Designing a nanobody against an archaeal Aha1-like domain

The target was the Activator of Hsp90 ATPase homologue 1/2-like C-terminal domain-containing protein from a Euryarchaeota archaeon: MEENILKEVARERRLTKIIDSPPDKVFNAWIDPLQLRAWWGPHDFTSREVMIEPRVGGKFSVEMEDEDGRIFPMRGVFHEFQEPSRLVFTTSVIYDPDGRPLEALNTIIFNGKEGGTEVVWAWKAIDPAPTAIVSVALMGFDKVTTDSLSRLSELMTRVSI

The starting binder was a nanobody: QVQLVESGGGLVQAGGSLRLSCAASGSILEFFVMGWYRQAPGKQRELVAAIAVNGVITYADSVKGRFTISRDNAKNTVYLQMNSLKPGDTAVYYCNLETWRFYRSDHYWGQGTQVTVSS

Predicted starting complex, target first:
């Protein structure tokens, strides 16, 4: 009998993508609300409201909308802001019926490579402790970050002239 | 729309065992958790056990080591094996399916089944 054996729950991920655009342009896609609106979120989602205050202590805020019109707000605060090489910011969403947030810390590194940028997106869940539902919420968050990075790559590929 | 069909409750003497089952049907999202909550008279409904689509399991402290949750992935059915039952386990047990749509969850509930543990 396998009692209380929890499968390993990924509470952190590191994603890497080579993007064919220089670091200053890729970095700007994260801090320009008009650009962020175009690439943030799962492929079937749109972003309605984006607010970025590009400084330490500034707000990161995105309202994502699914195909059924449901709104999914994501809120956060920049902890580090080093243009064009590094961003650190929190993200917070509500994941359960009691209104408790799922909170993560995101670290984005923009490494210059010949002809482009290597983007490293590392995120780590801060709170709450792992449970069955938190593990499912983390799977959803992982999909958001993976899809967003893919959409960013698509956006940056189209912009070169 | 999700429907949950429960079975397996009843009356049992302390120290005995029961097995609950719950089958889910309908439009189930990719990310979900199935499990069991219970409610004794005059008490708040509390989580007993849950199993996520990826196999992560959570138990309430009061049932650890005595209850086992399992899932038949092909049938979207969960089972709760309840061993070493105590009078304090007496409650209505509700099957629950919780779907997660990225940042929010929605709950679907069975009608409940009575479990009564006699001393």
């Amino acid at each position: 009998m396998e009692e209380n054996i929890l499968k390993e729950v990924a509470r952190e991920r590191r994603l890497t993508k080579i993007i064919d655009s220089p670091p200053d342009k890729v970095f700007n896609a994260w801090i320009d609300p008009l650009q962020l609106r175009a690439w943030w979120g799962p492929h079937d989602f749109t972003s309605r409201e984006v607010m970025i205050e590009p400084r330490v202590g500034g707000k990161f805020s995105v309202e994502m909308e699914d195909e059924d019109g449901r709104i999914f707000p994501m809120r956060g605060v920049f902890h580090e802001f080093q243009e064009p090489s590094r961003l650190v910011f929190t993200t917070s969403v509500i994941y359960d019926p009691d209104g408790r947030p799922l909170e993560a810390l995101n670290t984005i590194i923009f490494n210059g490579k010949e002809g482009g940028t290597e983007v490293v997106w590392a995120w780590k869940a801060i709170d709450p402790a792992p449970t069955a539902i938190v593990s499912v919420a983390l799977m959803g968050f992982d999909k958001v970050t993976t899809d967003s990075l893919s959409r960013l790559s698509e956006l940056m590929t189209r912009v070169s002239i | 729309q999700v429907q949950l069909v429960e079975s397996g409750g009843g009356l049992v003497q302390a120290g005995g065992s029961l097995r609950l089952s719950c089958a889910a049907s309908g439009s189930i999202l990719e990310f979900f958790v199935m499990g069991w909550y219970r409610q004794a008279p005059g008490k708040q409904r509390e989580l007993v056990a849950a199993i996520a689509v990826n196999g992560v399991i959570t138990y309430a402290d009061s049932v650890k080591g005595r209850f086992t949750i399992s899932r038949d992935n092909a049938k979207n059915t969960v089972y709760l094996q309840m061993n070493s039952l105590k009078p304090g386990d007496t409650a209505v047990y509700y099957c629950n399916l919780e779907t997660w749509r990225f940042y929010r969850s929605d709950h679907y509930w069975g009608q409940g089944t009575q479990v009564t543990v006699s001393s």

Residues are numbered sequentially along each chain, without an antibody numbering scheme. All structures and binding effects described here were computed, and none was measured.

The site had two neighboring parts. A target helix bearing A132, I133, V136 and M139 met binder residues F31 and V33 in CDR1, A52 and V56 in CDR2, and W100 in CDR3. Beside it, a hydrophobic patch including target F45, M64, F72, M74 and V93 received binder F102 and Y103, with the target's charged D66, E67 and R70 at its rim. The starting design served as the current lead until a variant improved on it.

The binder carrying V33M was predicted to underperform the current lead. Valine had rested against target A132 and V136, and the variant could not be placed reliably on the target. The longer methionine may have lacked room so close to the helix.

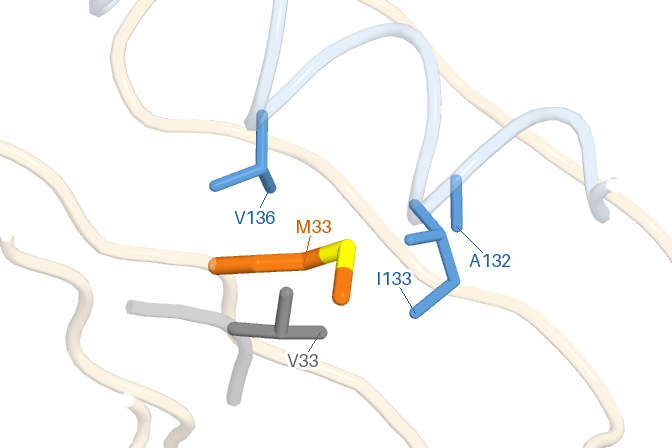
Binder V33M beside target A132, I133 and V136, with the old side chain gray, the new one orange and target residues blue. Each close-up shows one of several predicted models, with close polar atoms joined by dashes; the discussion ignores those that don't recur across predictions.

Swapping in R104D gave a weaker binder in the prediction. Arginine had lain against target F72, close to the like charge of R70. Aspartate might have been expected to pair with R70, but no dependable complex emerged. Its short, charged side chain perhaps suited neither the F72 ring nor the nearby acidic residues.

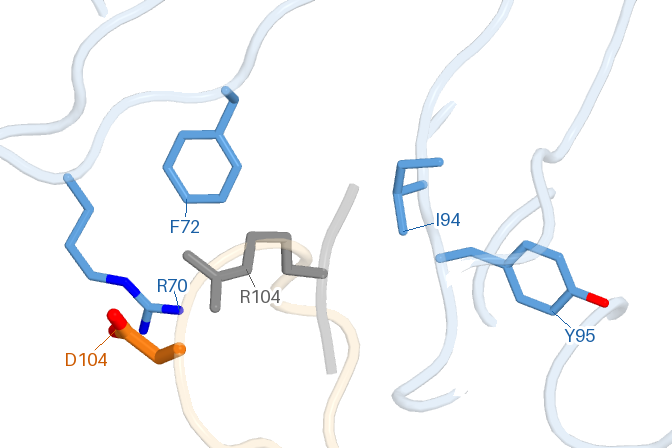
Binder R104D, overlaid on the earlier pose, with target R70, F72, I94 and Y95.

V56I and R104G were evaluated together, and the computed effect was unfavorable. V56 had fitted among target V9, A132 and S135. Isoleucine added bulk there, while glycine removed the side chain that had met target F72. The binding geometry became uncertain, and neither replacement could be blamed individually.

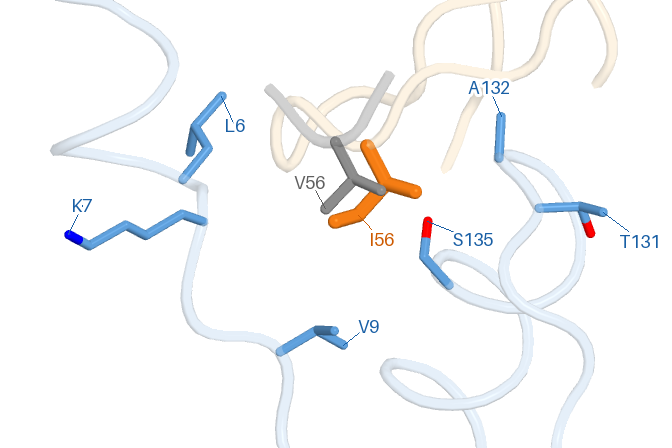
Binder V56I with target V9, T131, A132 and S135.

Y103R seemed, in the model, to hurt binding. Tyrosine had spread across target M64, F72, M74 and V93, and with arginine no convincing arrangement was found. Exchanging an aromatic ring for a charge in this hydrophobic patch was a plausible cause.

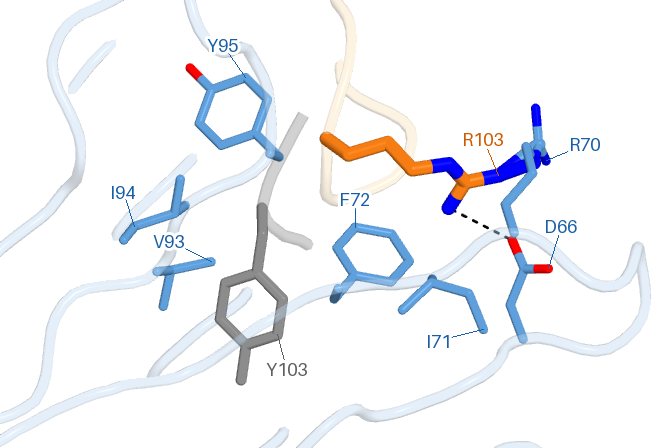
Binder Y103R with target D66, R70, F72 and V93.

For the R104S variant, expected binding was on par with the current lead's. Serine kept contact with target F72 and replaced the like-charge encounter with R70 by a hydrogen bond. That tidier chemistry brought no net gain, so arginine stayed.

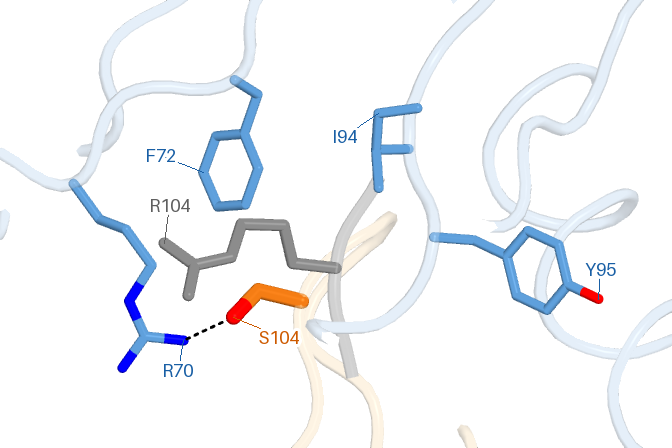
Binder R104S with target R70, F72, I94 and Y95.

The complex bearing F31L and R104D was predicted to be looser than the current lead's. F31 had covered target V136, M139, G140 and K143, a stretch that leucine might fill less well. The variant had no well-defined position, but R104D had already been unfavorable alone, so this said little about leucine.

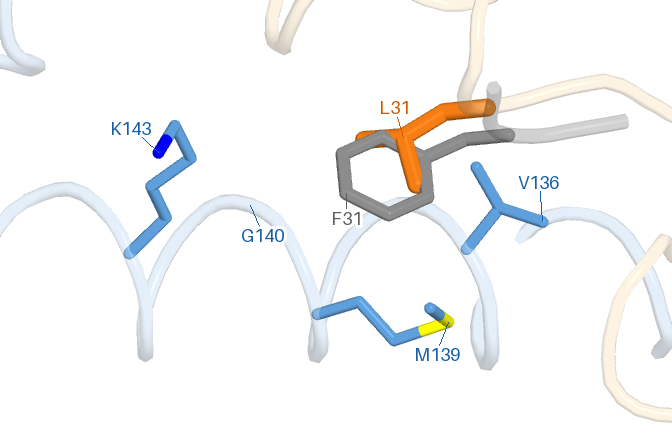
Binder F31L with target V136, M139, G140 and K143.

The binder carrying F31L and V33A fell short of the current lead in predicted binding. Both replacements shrank side chains that had touched target V136, and the model did not settle on a binding mode. Thinner coverage of the helix may have been responsible, though the two effects could not be separated.

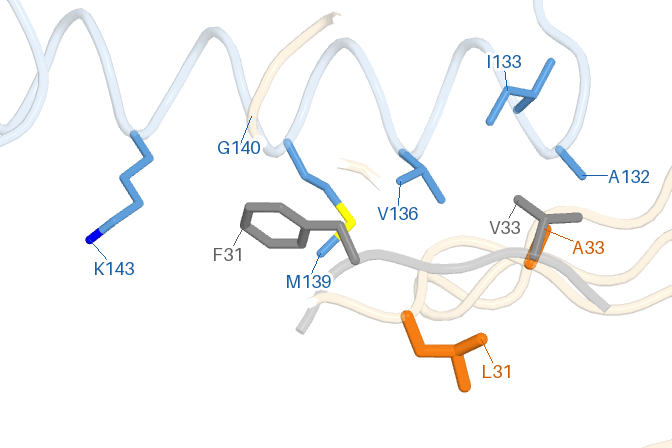
Binder F31L and V33A, overlaid on the earlier pose, with target A132, V136, M139 and G140.

With V33P swapped in, the binder was modelled as weaker. No trustworthy placement showed what became of valine's contacts with target A132 and V136. Proline is similar in size, but it restricts the backbone and lacks an amide hydrogen, so shape and backbone geometry probably mattered here as well as bulk.

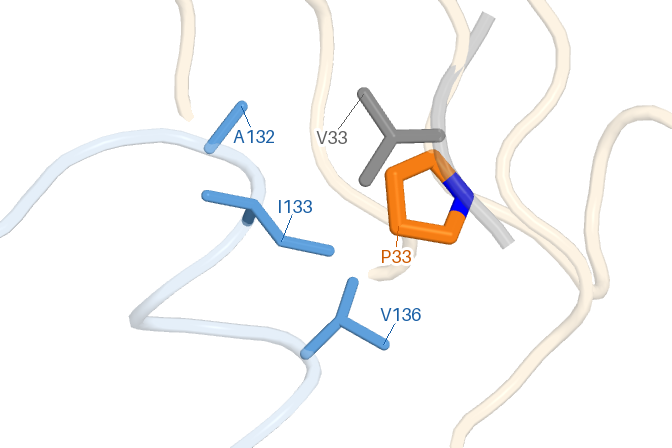
Binder V33P, overlaid on the earlier pose, with target A132, I133 and V136.

R104M was evaluated, and the predicted effect was neutral. Methionine preserved the contact with target F72 without placing a positive charge near R70. Binder F102 meanwhile traded target P42 and K143 for M64 and F72. As with serine, the charge appeared dispensable in this background, and the current lead was unchanged.

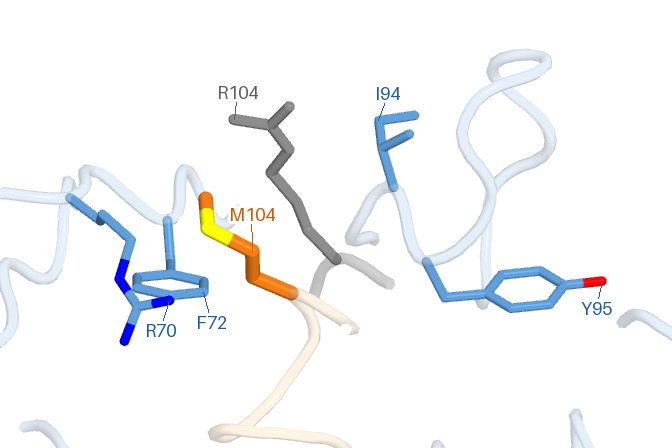
Binder R104M with target R70, F72, I94 and Y95.

V33Y together with V56W appeared to harm computed binding. The valines had flanked target A132, and with large aromatic rings in their place the complex was poorly defined. Crowding against the helix was a likely explanation, whichever ring contributed more.

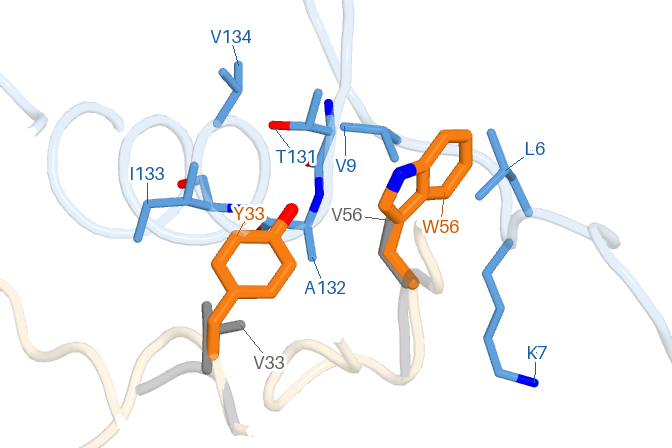
Binder V33Y and V56W, overlaid on the earlier pose, with target V9, T131, A132 and I133.

For the variant with A52T and S105T, binding was expected to be weaker than the current lead's. A52 had sat against target A132, whereas S105 only grazed P97. Both replacements introduced a branched side chain, and no reliable docking resulted. Tight space at position 52 was one possibility, but neither change was tested alone.

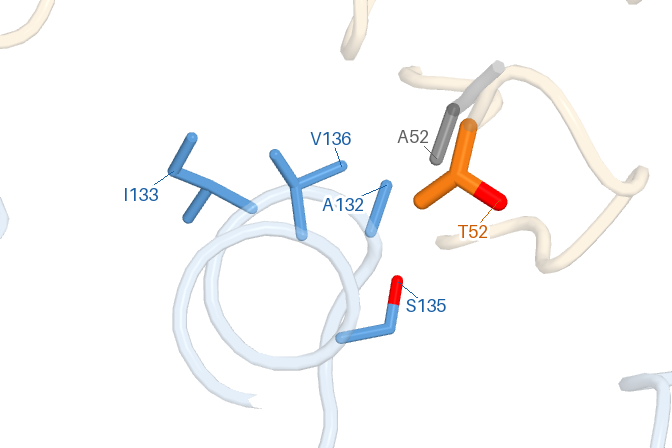
Binder A52T, overlaid on the earlier pose, with target A132, I133, S135 and V136.

The complex bearing W100F was predicted to be tighter than the current lead's. Phenylalanine retained tryptophan's contacts with target Y95, I133 and V136. The gains lay elsewhere: binder Y103 reached target V144, and binder R104 formed salt bridges with target D66 and D68, although F102 lost touch with target G140. The smaller ring may have let CDR3 settle more comfortably. This variant became the current lead.

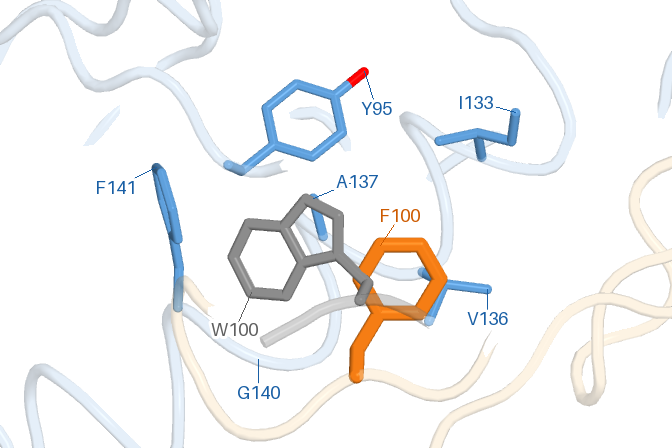
Binder W100F with target Y95, I133, V136 and A137.

The binder carrying R104K and S105A underperformed the current lead in the prediction. Lysine stayed on target F72 and hydrogen-bonded to the I71 backbone, but did not reproduce arginine's salt bridges with D66 and D68. Alanine gave up serine's faint contacts, and binder Y103 lost target M64 and V144. Any of these losses could have contributed.

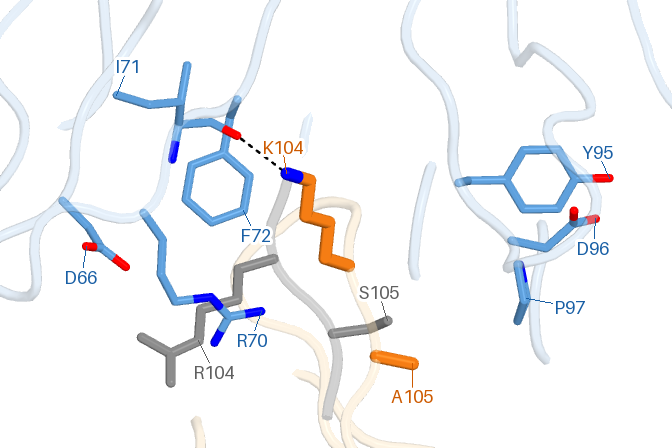
Binder R104K and S105A with target D66, R70, I71, F72 and P97.

Swapping in A50Y and R104Y produced a much weaker binder by computation. A50 had only brushed target A132, so tyrosine added considerable bulk near the helix, while the other replacement removed the charge that paired with target D66 and D68. No credible complex was obtained to distinguish these effects.

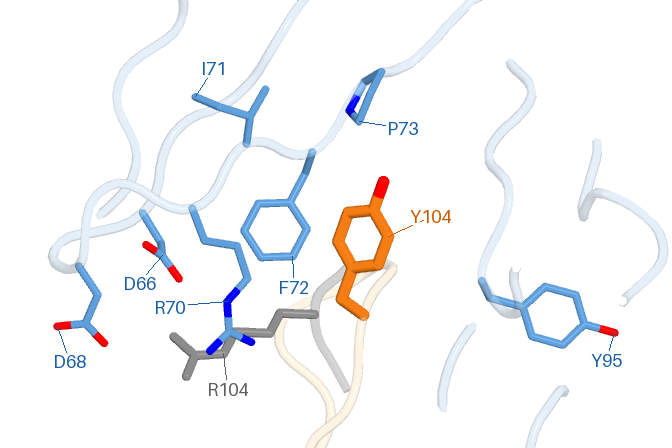
Binder R104Y with target D66, D68, R70 and F72.

E98Q and D106E were evaluated together, and the predicted effect was strongly favorable. E98 had just skimmed target I133, whereas glutamine lay against it and hydrogen-bonded to target D96. Replacing an acid with a neutral amide plausibly relieved repulsion from that aspartate. E106, in contrast, lost the salt bridge that D106 had made with target R70.

The surrounding loop also adjusted: binder F100 shifted from target I133 to A137, binder R101 reached target F45, and binder R104 released target D66. The contacts pointed toward glutamine as the helpful change, but no variant isolated it. Both replacements joined W100F in the current lead.

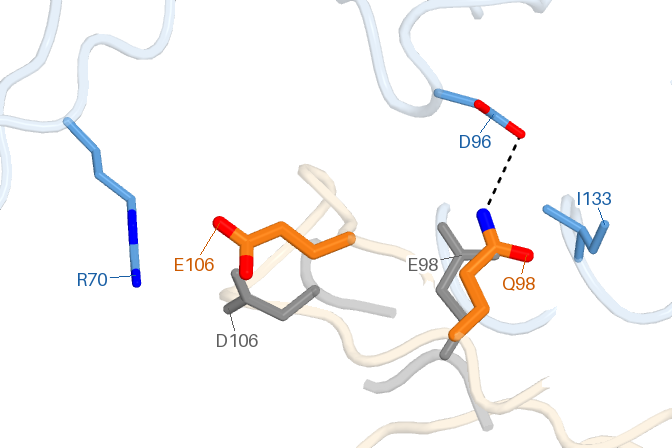
Binder E98Q and D106E with target R70, D96 and I133.

S105N seemed to hurt predicted binding severely. In the current lead, S105 hydrogen-bonded to the backbone of target Y95, including through its own main chain. Asparagine lost those bonds and made only glancing contact, while binder R101 left target F45 and binder F102 left target V144. The larger side chain probably prevented the backbones from approaching closely.

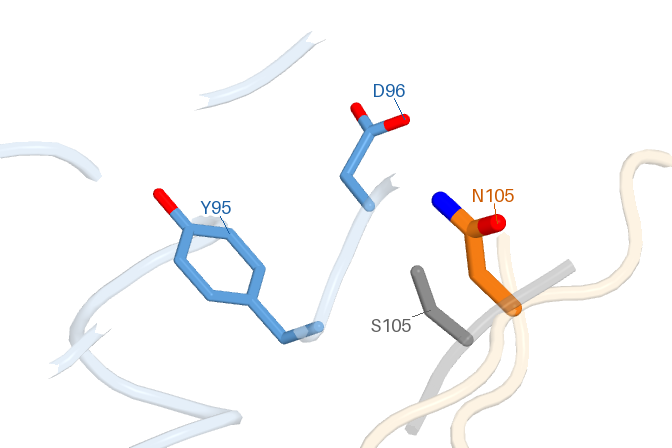
Binder S105N with target Y95 and D96.

For the F31Y variant, expected binding was weaker than the current lead's. Phenylalanine had touched target V136 and M139, but tyrosine kept only M139. Farther away, binder R101 lost its salt bridge with target E67. The added hydroxyl may have displaced the ring from this nonpolar surface.

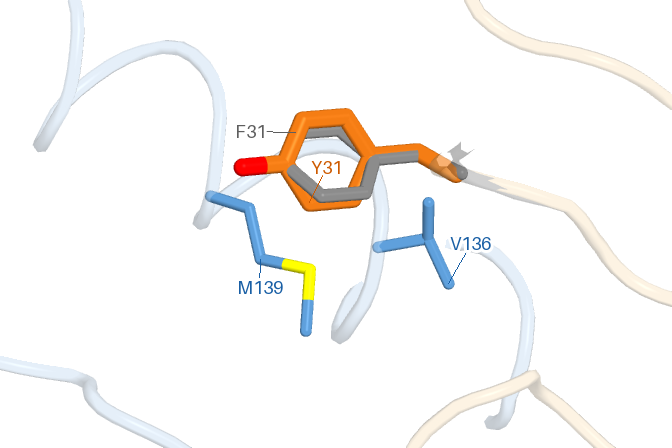
Binder F31Y with target V136 and M139.

The complex bearing R104D, now in the updated background, was predicted to be far looser than the current lead's. Aspartate still touched target F72 but lost arginine's hydrogen bond to the I71 backbone. Binder F31 and V33 also lost contact with target V136 and I133, respectively. A negative charge near the target's D66 and D68 could explain why aspartate fared poorly in both backgrounds.

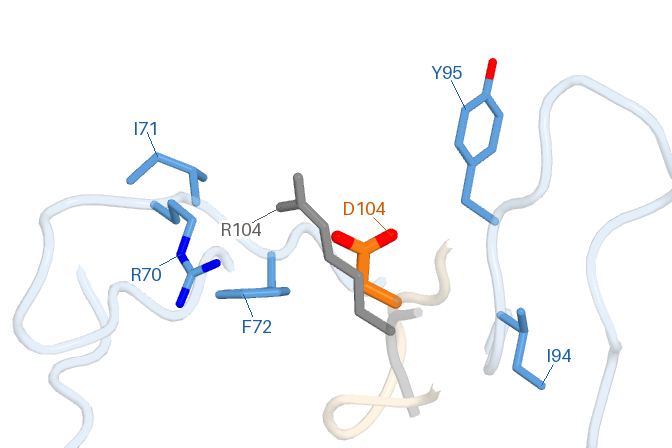
Binder R104D with target R70, I71, F72, I94 and Y95.

The best design overall carried E98Q, W100F and D106E. It had a confidently modelled interface and was predicted to bind far better than the start: QVQLVESGGGLVQAGGSLRLSCAASGSILEFFVMGWYRQAPGKQRELVAAIAVNGVITYADSVKGRFTISRDNAKNTVYLQMNSLKPGDTAVYYCNLQTFRFYRSEHYWGQGTQVTVSS

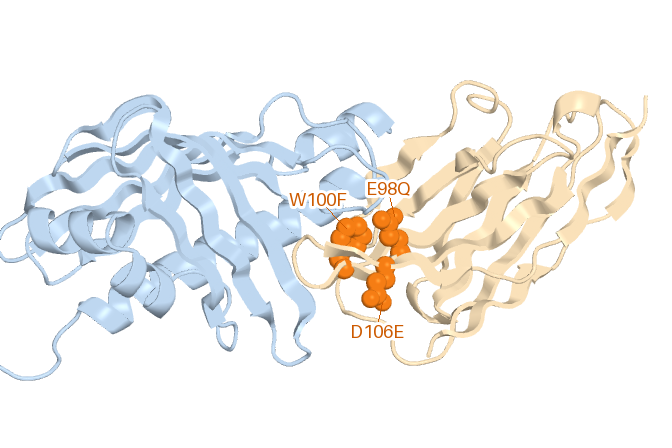
The whole final complex, with the target pale blue, the binder pale orange and the side chains that differ from the start as orange spheres.

Along the target's helix, the predictions favored phenylalanine at binder position 31 against V136 and M139, and the original compact side chains at binder positions 33, 50, 52 and 56 around A132. Every variant that enlarged one of those small residues fared worse, although most carried a second replacement. At binder position 100, phenylalanine was preferred to tryptophan.

The target's hydrophobic patch was occupied by binder F102 and Y103, with binder R101 pairing with target D66 and E67 at the rim. Only Y103 among these was varied, and the result argued for keeping its ring. Binder position 104 needed less specific chemistry at first, accepting serine or methionine against target F72, but nothing improved on arginine.

Near target Y95 and D96, the predictions favored a small serine at binder position 105, allowing backbone hydrogen bonds, and neutral glutamine at 98, tested only alongside glutamate at 106. They disfavored extra bulk against the helix, proline at binder position 33, tyrosine at 31, arginine at 103, aspartate at 104 and asparagine at 105.